The target is a peptidase inhibitor family I36 protein from an unclassified Kitasatospora, possibly just one domain of it: MTFLSRRSLGLGLAAAAAAIAIMGPGTIASASTSSPASSSAGNAWVQQQIKDQLKRLPGGVVNGNSIHYASGDVTLTYVPKAGPGTVAPHAAFNCPDHNLCLYTDTYFAYGYLAFTTGSEWCPGDPNHGMGATIPTQQYGLMGKIRSVYNAGPYYVRGYNWHTNWGSVVYDIYYNLNPNGDFNTQTNPVADYIQTCSSTGQFTAK

The starting design is a 69-residue minibinder: MTRVRFRFVIDGHEFEVEMNLLSGLVESYLAQPQLVDDNGRLIEMEVSRVEEDEDGDLTAYLRIVEYLN

The site runs from a target loop carrying E120, W121 and P123, past a strand at A132 to P135 and a helix at Q137 and Q138, to a hairpin spanning W161 to V168. The binder meets it mostly with nonpolar side chains, and its N20 pairs backbone to backbone with target T133.

All structures here, and all effects on binding, come from computation rather than experiment. Each variant is compared with the reference, the best design so far.

## Variant 1: M1A and L22M

Binder M1 rests on target W121, P123 and A132, and L22 on E120 and W121. With M1A and L22M, the complex is predicted to form about as readily, so the reference stays.

A1 only grazes target A132, while M22 packs on W121 and A132. The flexible methionine may cover some of the surface that position 1 gives up.

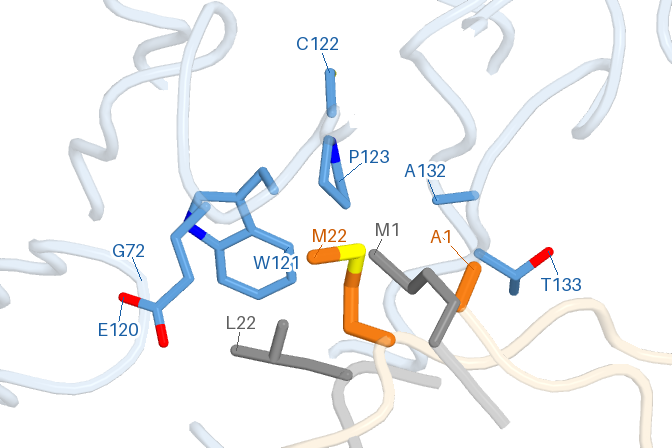
M1A and L22M near target W121, P123 and A132, with old side chains gray, new ones orange and target residues blue. In every panel, a dashed line is a polar contact in that particular model; the text goes by what most predictions agree on, which may be fewer bonds.

## Variant 2: F15W and L21N

Binder F15 lies across target T163, G166, S167 and V168, and L21 touches T133. With F15W and L21N, the binder plausibly binds much worse in the model, and both are dropped.

No reliable pose emerges. The larger ring may not fit, or asparagine may be a poor substitute for leucine's nonpolar contact.

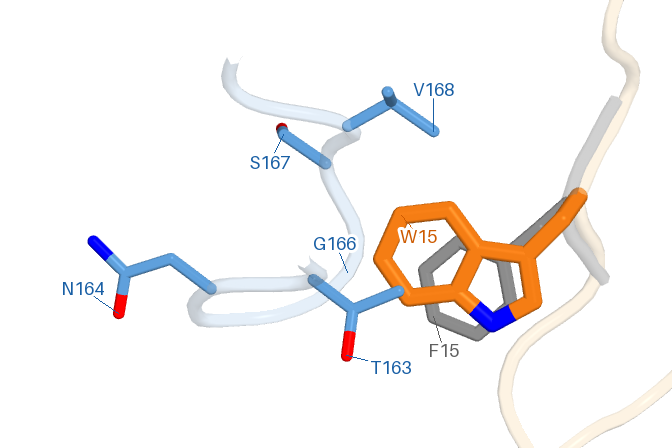
F15W laid onto the reference pose, beside target T163, G166, S167 and V168.

## Variant 3: M1D and D38N

Binder M1 sits on the target's W121 patch, while D38 skims H162 and T163. Against the reference, the M1D and D38N variant is predicted to be by far the weaker binder, and is set aside.

Its placement is uncertain. A charge on a largely nonpolar patch is a reasonable suspect, but D38N could contribute too.

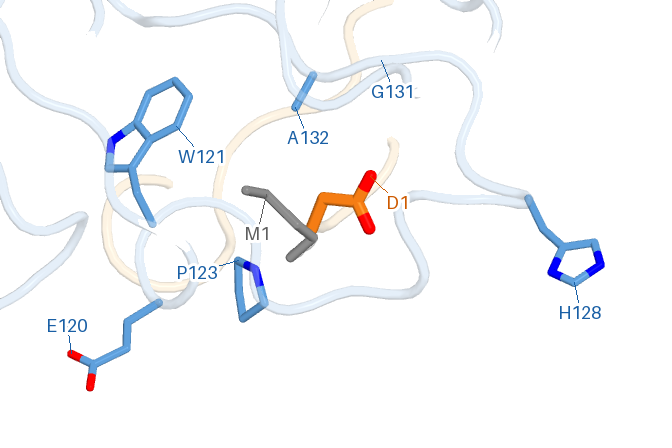
M1D beside target E120, W121, P123 and A132.

## Variant 4: F8D

Binder F8, on the first strand, packs against target W161. The expected effect of F8D on affinity is strongly detrimental, so F8 stays.

The model cannot settle on a pose. Aspartate removes an aromatic contact and puts a charge next to tryptophan, probably at a steep cost in lost hydration.

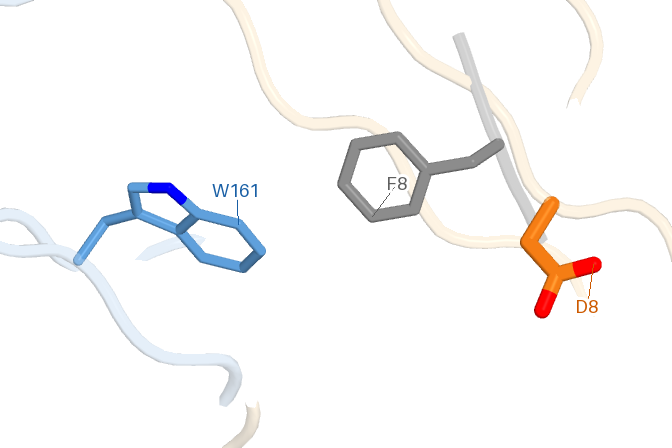
F8D next to target W161.

## Variant 5: E18D and D38I

Binder E18 brushes target K205, and D38 has only marginal contact with H162 and T163. Together, E18D and D38I are predicted to be strongly affinity-enhancing, and this becomes the reference.

I38 packs on target T163, while D18 merely grazes Y170 and K205. Elsewhere, binder L25 gains target L57, M1 trades W121 for G131, and P33 replaces Q32 and Q34 in backbone hydrogen bonding to Q137. Isoleucine against threonine's methyl group is an attractive explanation, though neither mutation is tested alone.

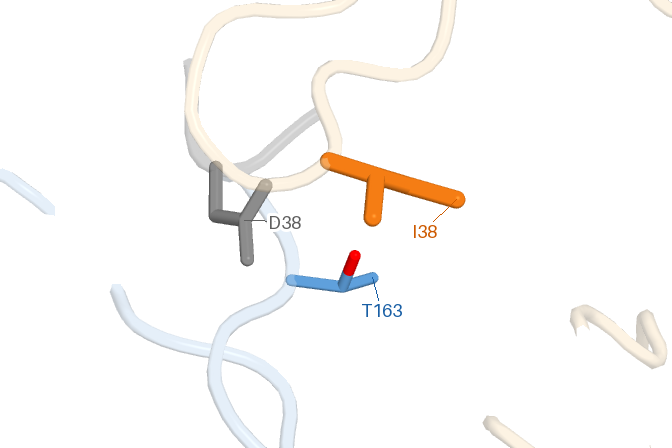
D38I beside target T163, with the old binder laid onto the new pose.

## Variant 6: L22F and L25K

Binder L22 packs on target E120 and W121. L25 touches L57 and makes a backbone hydrogen bond to Q138. L22F and L25K render the binder far less potent in the prediction, and neither is kept.

There is no dependable pose to inspect. A rigid ring could crowd the target's W121, or lysine's charge could be unwelcome near its L57.

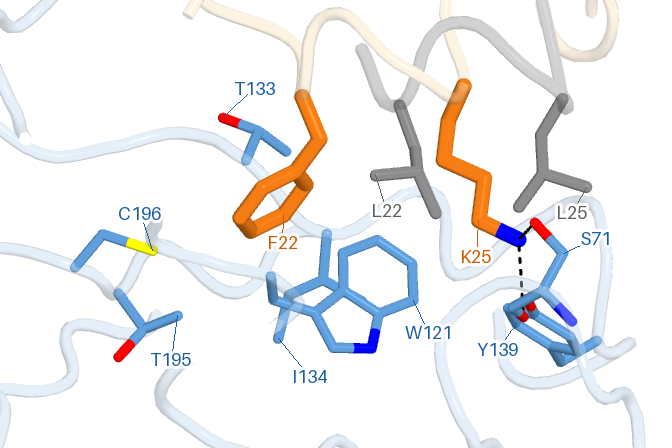
L22F and L25K among target S71, W121, I134 and Y139.

## Variant 7: Q32S and P33K

Binder Q32 leans on target Q138, and the P33 backbone hydrogen-bonds to Q137. With Q32S and P33K, the complex is expected to form less readily, so the reference holds.

K33 keeps the backbone bond, but the pose shifts and S32 only brushes target F3. Losing glutamine's reach or proline's rigidity may unsettle this loop.

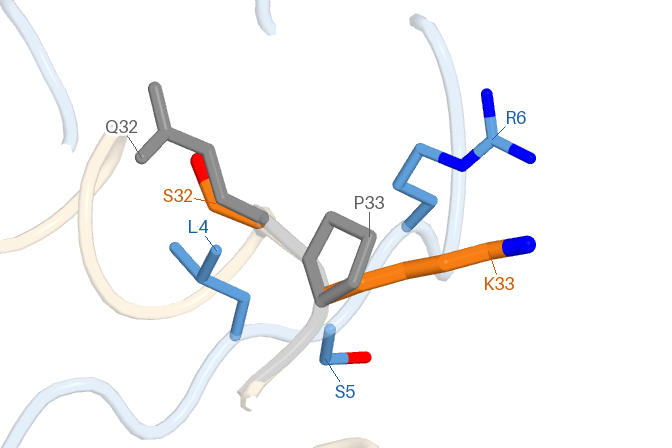
Q32S and P33K near target L4, S5 and R6, with the old binder laid onto the new pose.

## Variant 8: L35Q

In the current reference, binder L35 packs on target M142. With L35Q in place, predicted binding is about the same, and the mutation is not adopted.

Q35 keeps only a faint touch on M142, suggesting that this nonpolar contact contributes little.

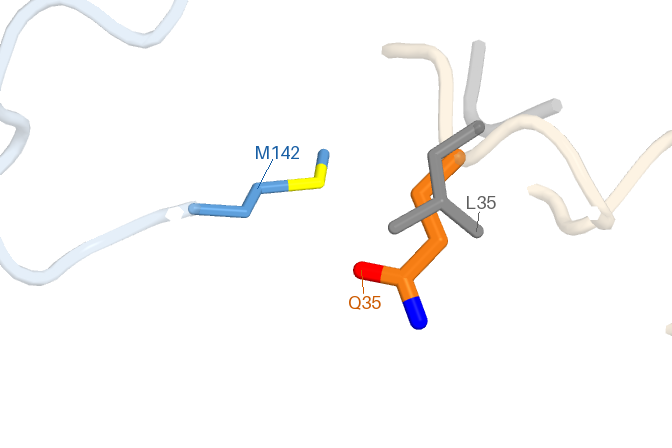
L35Q beside target M142.

## Variant 9: M1F

Binder M1 now lies against target P123, G131 and A132. Versus the reference, M1F is computed to be a much weaker binder, so methionine remains.

F1 packs on target W121, P123 and A132, and binder N20 gains a hydrogen bond to the G131 backbone. However, binder L21 loses target P135 and L25 loses L57. Accommodating the stiff ring may pull these neighbors away, so a good-looking local contact can mislead.

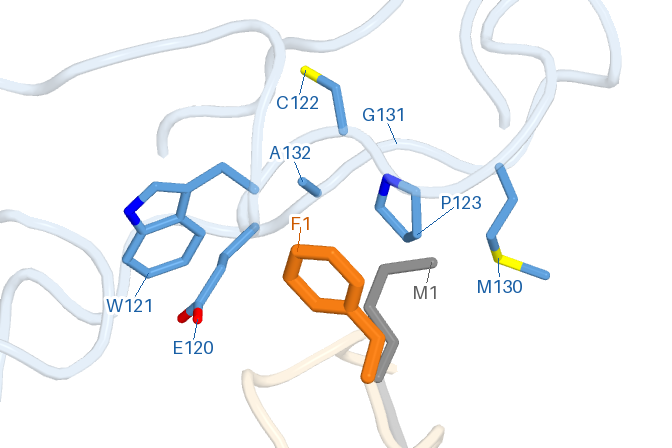
M1F against target W121, P123, G131 and A132.

## Variant 10: F8W

Binder F8 currently contacts target W161 and T163. Essentially no effect on affinity is expected from F8W, and the reference is unchanged.

W8 packs on the same residues. Set beside F8D, this suggests that an aromatic face suits the position, while extra ring area adds nothing.

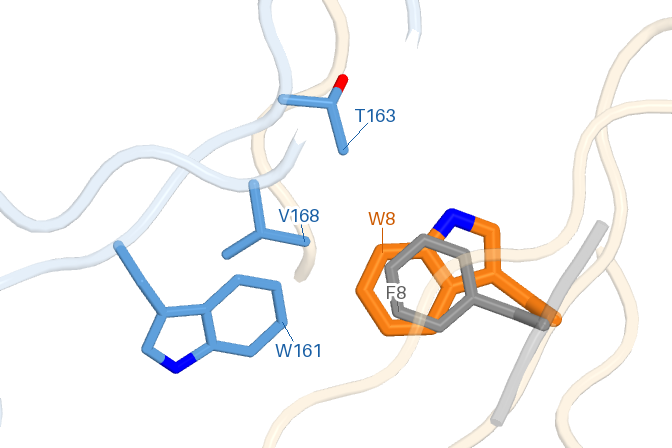
F8W with target W161, T163 and V168.

## Variant 11: F15E

Binder F15 covers the target hairpin at T163 and G166 to V168. The prediction classes F15E as roughly affinity-neutral, and it is not carried forward.

E15 still packs on target T163 and G166 and hydrogen-bonds to the G166 backbone. Binder H13 gains target W165, while L25 loses L57. The new contacts may offset the lost ring packing, so this position apparently tolerates a charge.

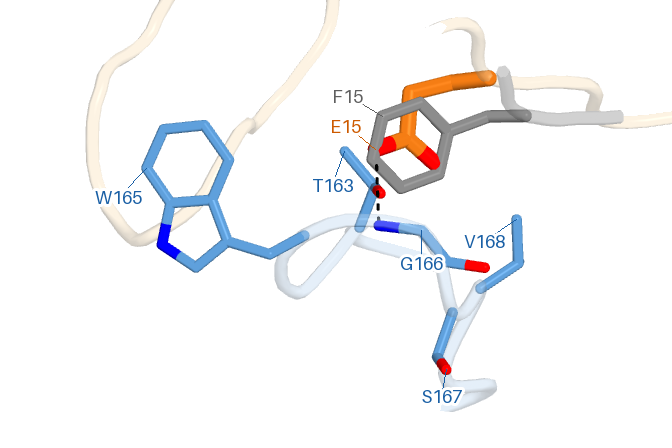
F15E beside target T163, G166, S167 and V168.

## Variant 12: F8L and L22A

Binder F8 sits on target W161 and T163, and L22 on E120 and W121. F8L and L22A leave the binder far less potent by prediction, and both are discarded.

L8 reaches only target W161, though A22 keeps its partners. Binder L25 moves onto W121, losing L57 and its bond to Q138, and H13 loses G166. Smaller side chains may leave the interface underfilled, but the cost cannot be assigned to either.

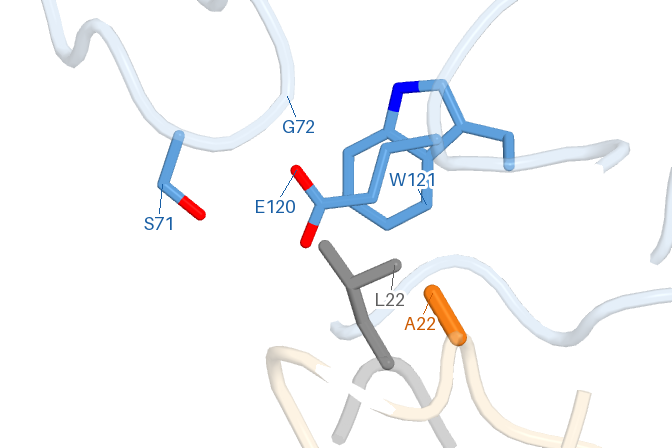
L22A near target S71, G72, E120 and W121.

## Variant 13: M1G and E14R

Binder M1 packs on target P123, G131 and A132, while E14 just skirts G166. With M1G and E14R, the modelled complex forms less readily, and the reference stands.

G1 makes a backbone hydrogen bond to target D125, and R14 remains peripheral. The pose shifts, with binder F15 losing S167 and V168, and L25 losing L57. Removing the first side chain or reversing the charge at 14 could each be responsible.

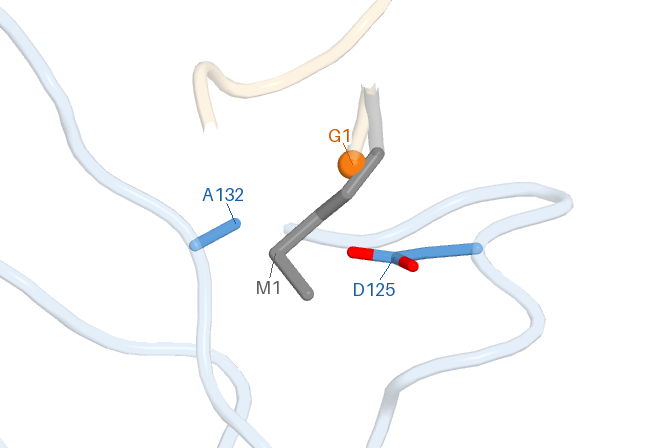
M1G near target D125 and A132, with the old binder laid onto the new pose.

## Variant 14: N39D

Binder N39, in a loop, lightly touches target T163 and N164. With N39D, the binder is predicted to bind better, and this becomes the reference.

D39 pairs backbone to backbone with target T163, bonds to its side chain, and hydrogen-bonds to the backbone of N164 and W165. Binder H13 loses G166. A carboxylate is a strong acceptor for backbone NH groups, which probably explains why it suits this turn.

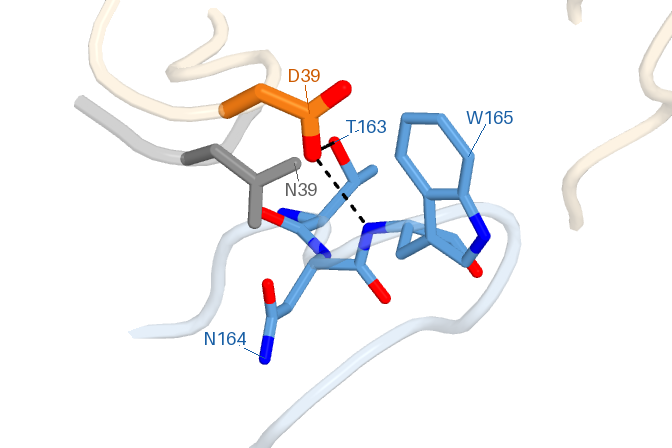
N39D at target T163, N164 and W165.

## Variant 15: L25I and P33R

Binder L25 now only grazes target S71, W121, Q138 and Y139, and P33 has its backbone bond to Q137. Compared with the reference, the L25I and P33R variant is expected to bind far more weakly, and is dropped.

I25 packs on target P135 and R33 keeps the bond, but the pose shifts. Binder M1 loses P123 and G131, and L21 loses P135. Both variants that replace P33 shift the pose, hinting that proline shapes the loop, although each carries another mutation.

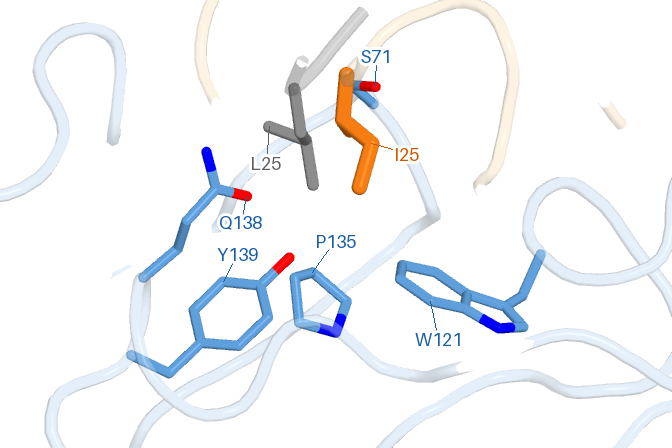
L25I among target S71, W121, P135, Q138 and Y139.

## Variant 16: H13Q and I38H

Binder H13 has no lasting target contact, and I38 packs on target T163. The predicted effect of H13Q and I38H on affinity is beneficial, making this the new reference.

Q13 brushes target W165 and G166. H38 hydrogen-bonds to T163, while binder D39 gives up its side-chain bond to that residue. Threonine offers a hydroxyl as well as a methyl, so histidine and isoleucine could both suit it, though Q13 may share the credit.

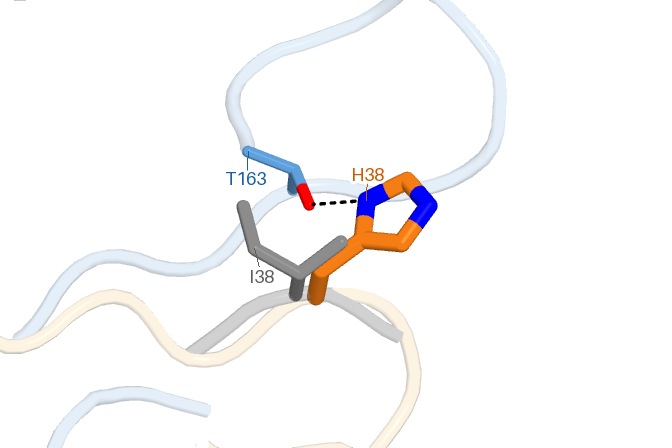
I38H beside target T163.

## Variant 17: V36E

Binder V36, on the third strand, packs against target W161. V36E is computed to be strongly affinity-reducing, so valine stays.

No trustworthy pose is found. As with F8D, the likely problem is a carboxylate replacing nonpolar packing on the target's tryptophan.

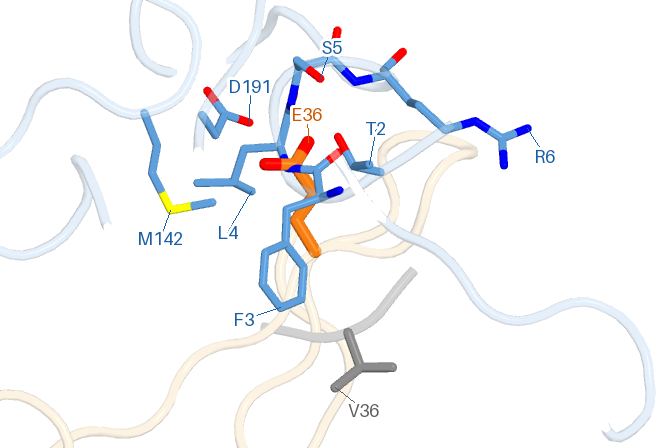
V36E laid onto the reference pose, with target F3, R6, M142 and D191 among the residues drawn.

## What the target wants

The best design is variant 16, which differs from the start by H13Q, E18D, D38H and N39D: MTRVRFRFVIDGQEFEVDMNLLSGLVESYLAQPQLVDHDGRLIEMEVSRVEEDEDGDLTAYLRIVEYLN

Its modelled interface is confident, and it is predicted to bind far better than the starting design.

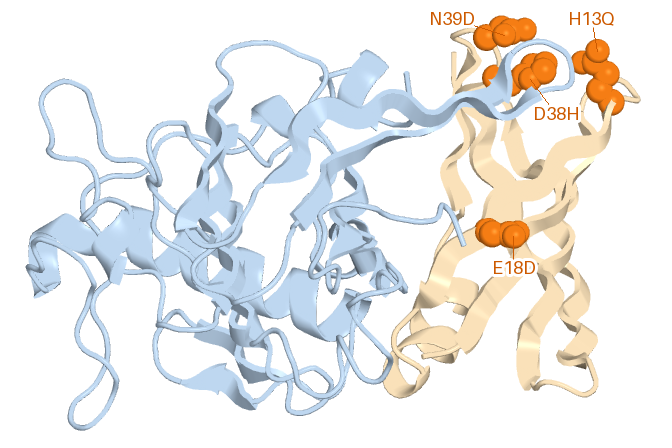
The final complex, with the target pale blue, the binder pale orange and the side chains that differ from the start as orange spheres.

The predictions favor nonpolar cover for target W161, supplied by binder F8, V17 and V36. Position 8 accepts phenylalanine or tryptophan. Beside that patch, they favor hydrogen bonds to the hairpin around target T163, made by the backbone of binder D37 and D39 and by histidine at 38. Aspartate at 39 is the one gain isolated to a single mutation.

Across the site, the best design keeps binder N20 paired with target T133, M19 on T133 and Y192, L21 and Y29 on P135, and L22 on W121. Flexible nonpolar side chains appear to suit positions 1 and 22. Keeping L25 and P33 looks prudent, though the evidence comes only from paired mutations. Positions 15 and 35 tolerate glutamate and glutamine, respectively.

The clearest things to avoid, according to the predictions, are acidic side chains at binder positions 8 and 36 and phenylalanine at position 1.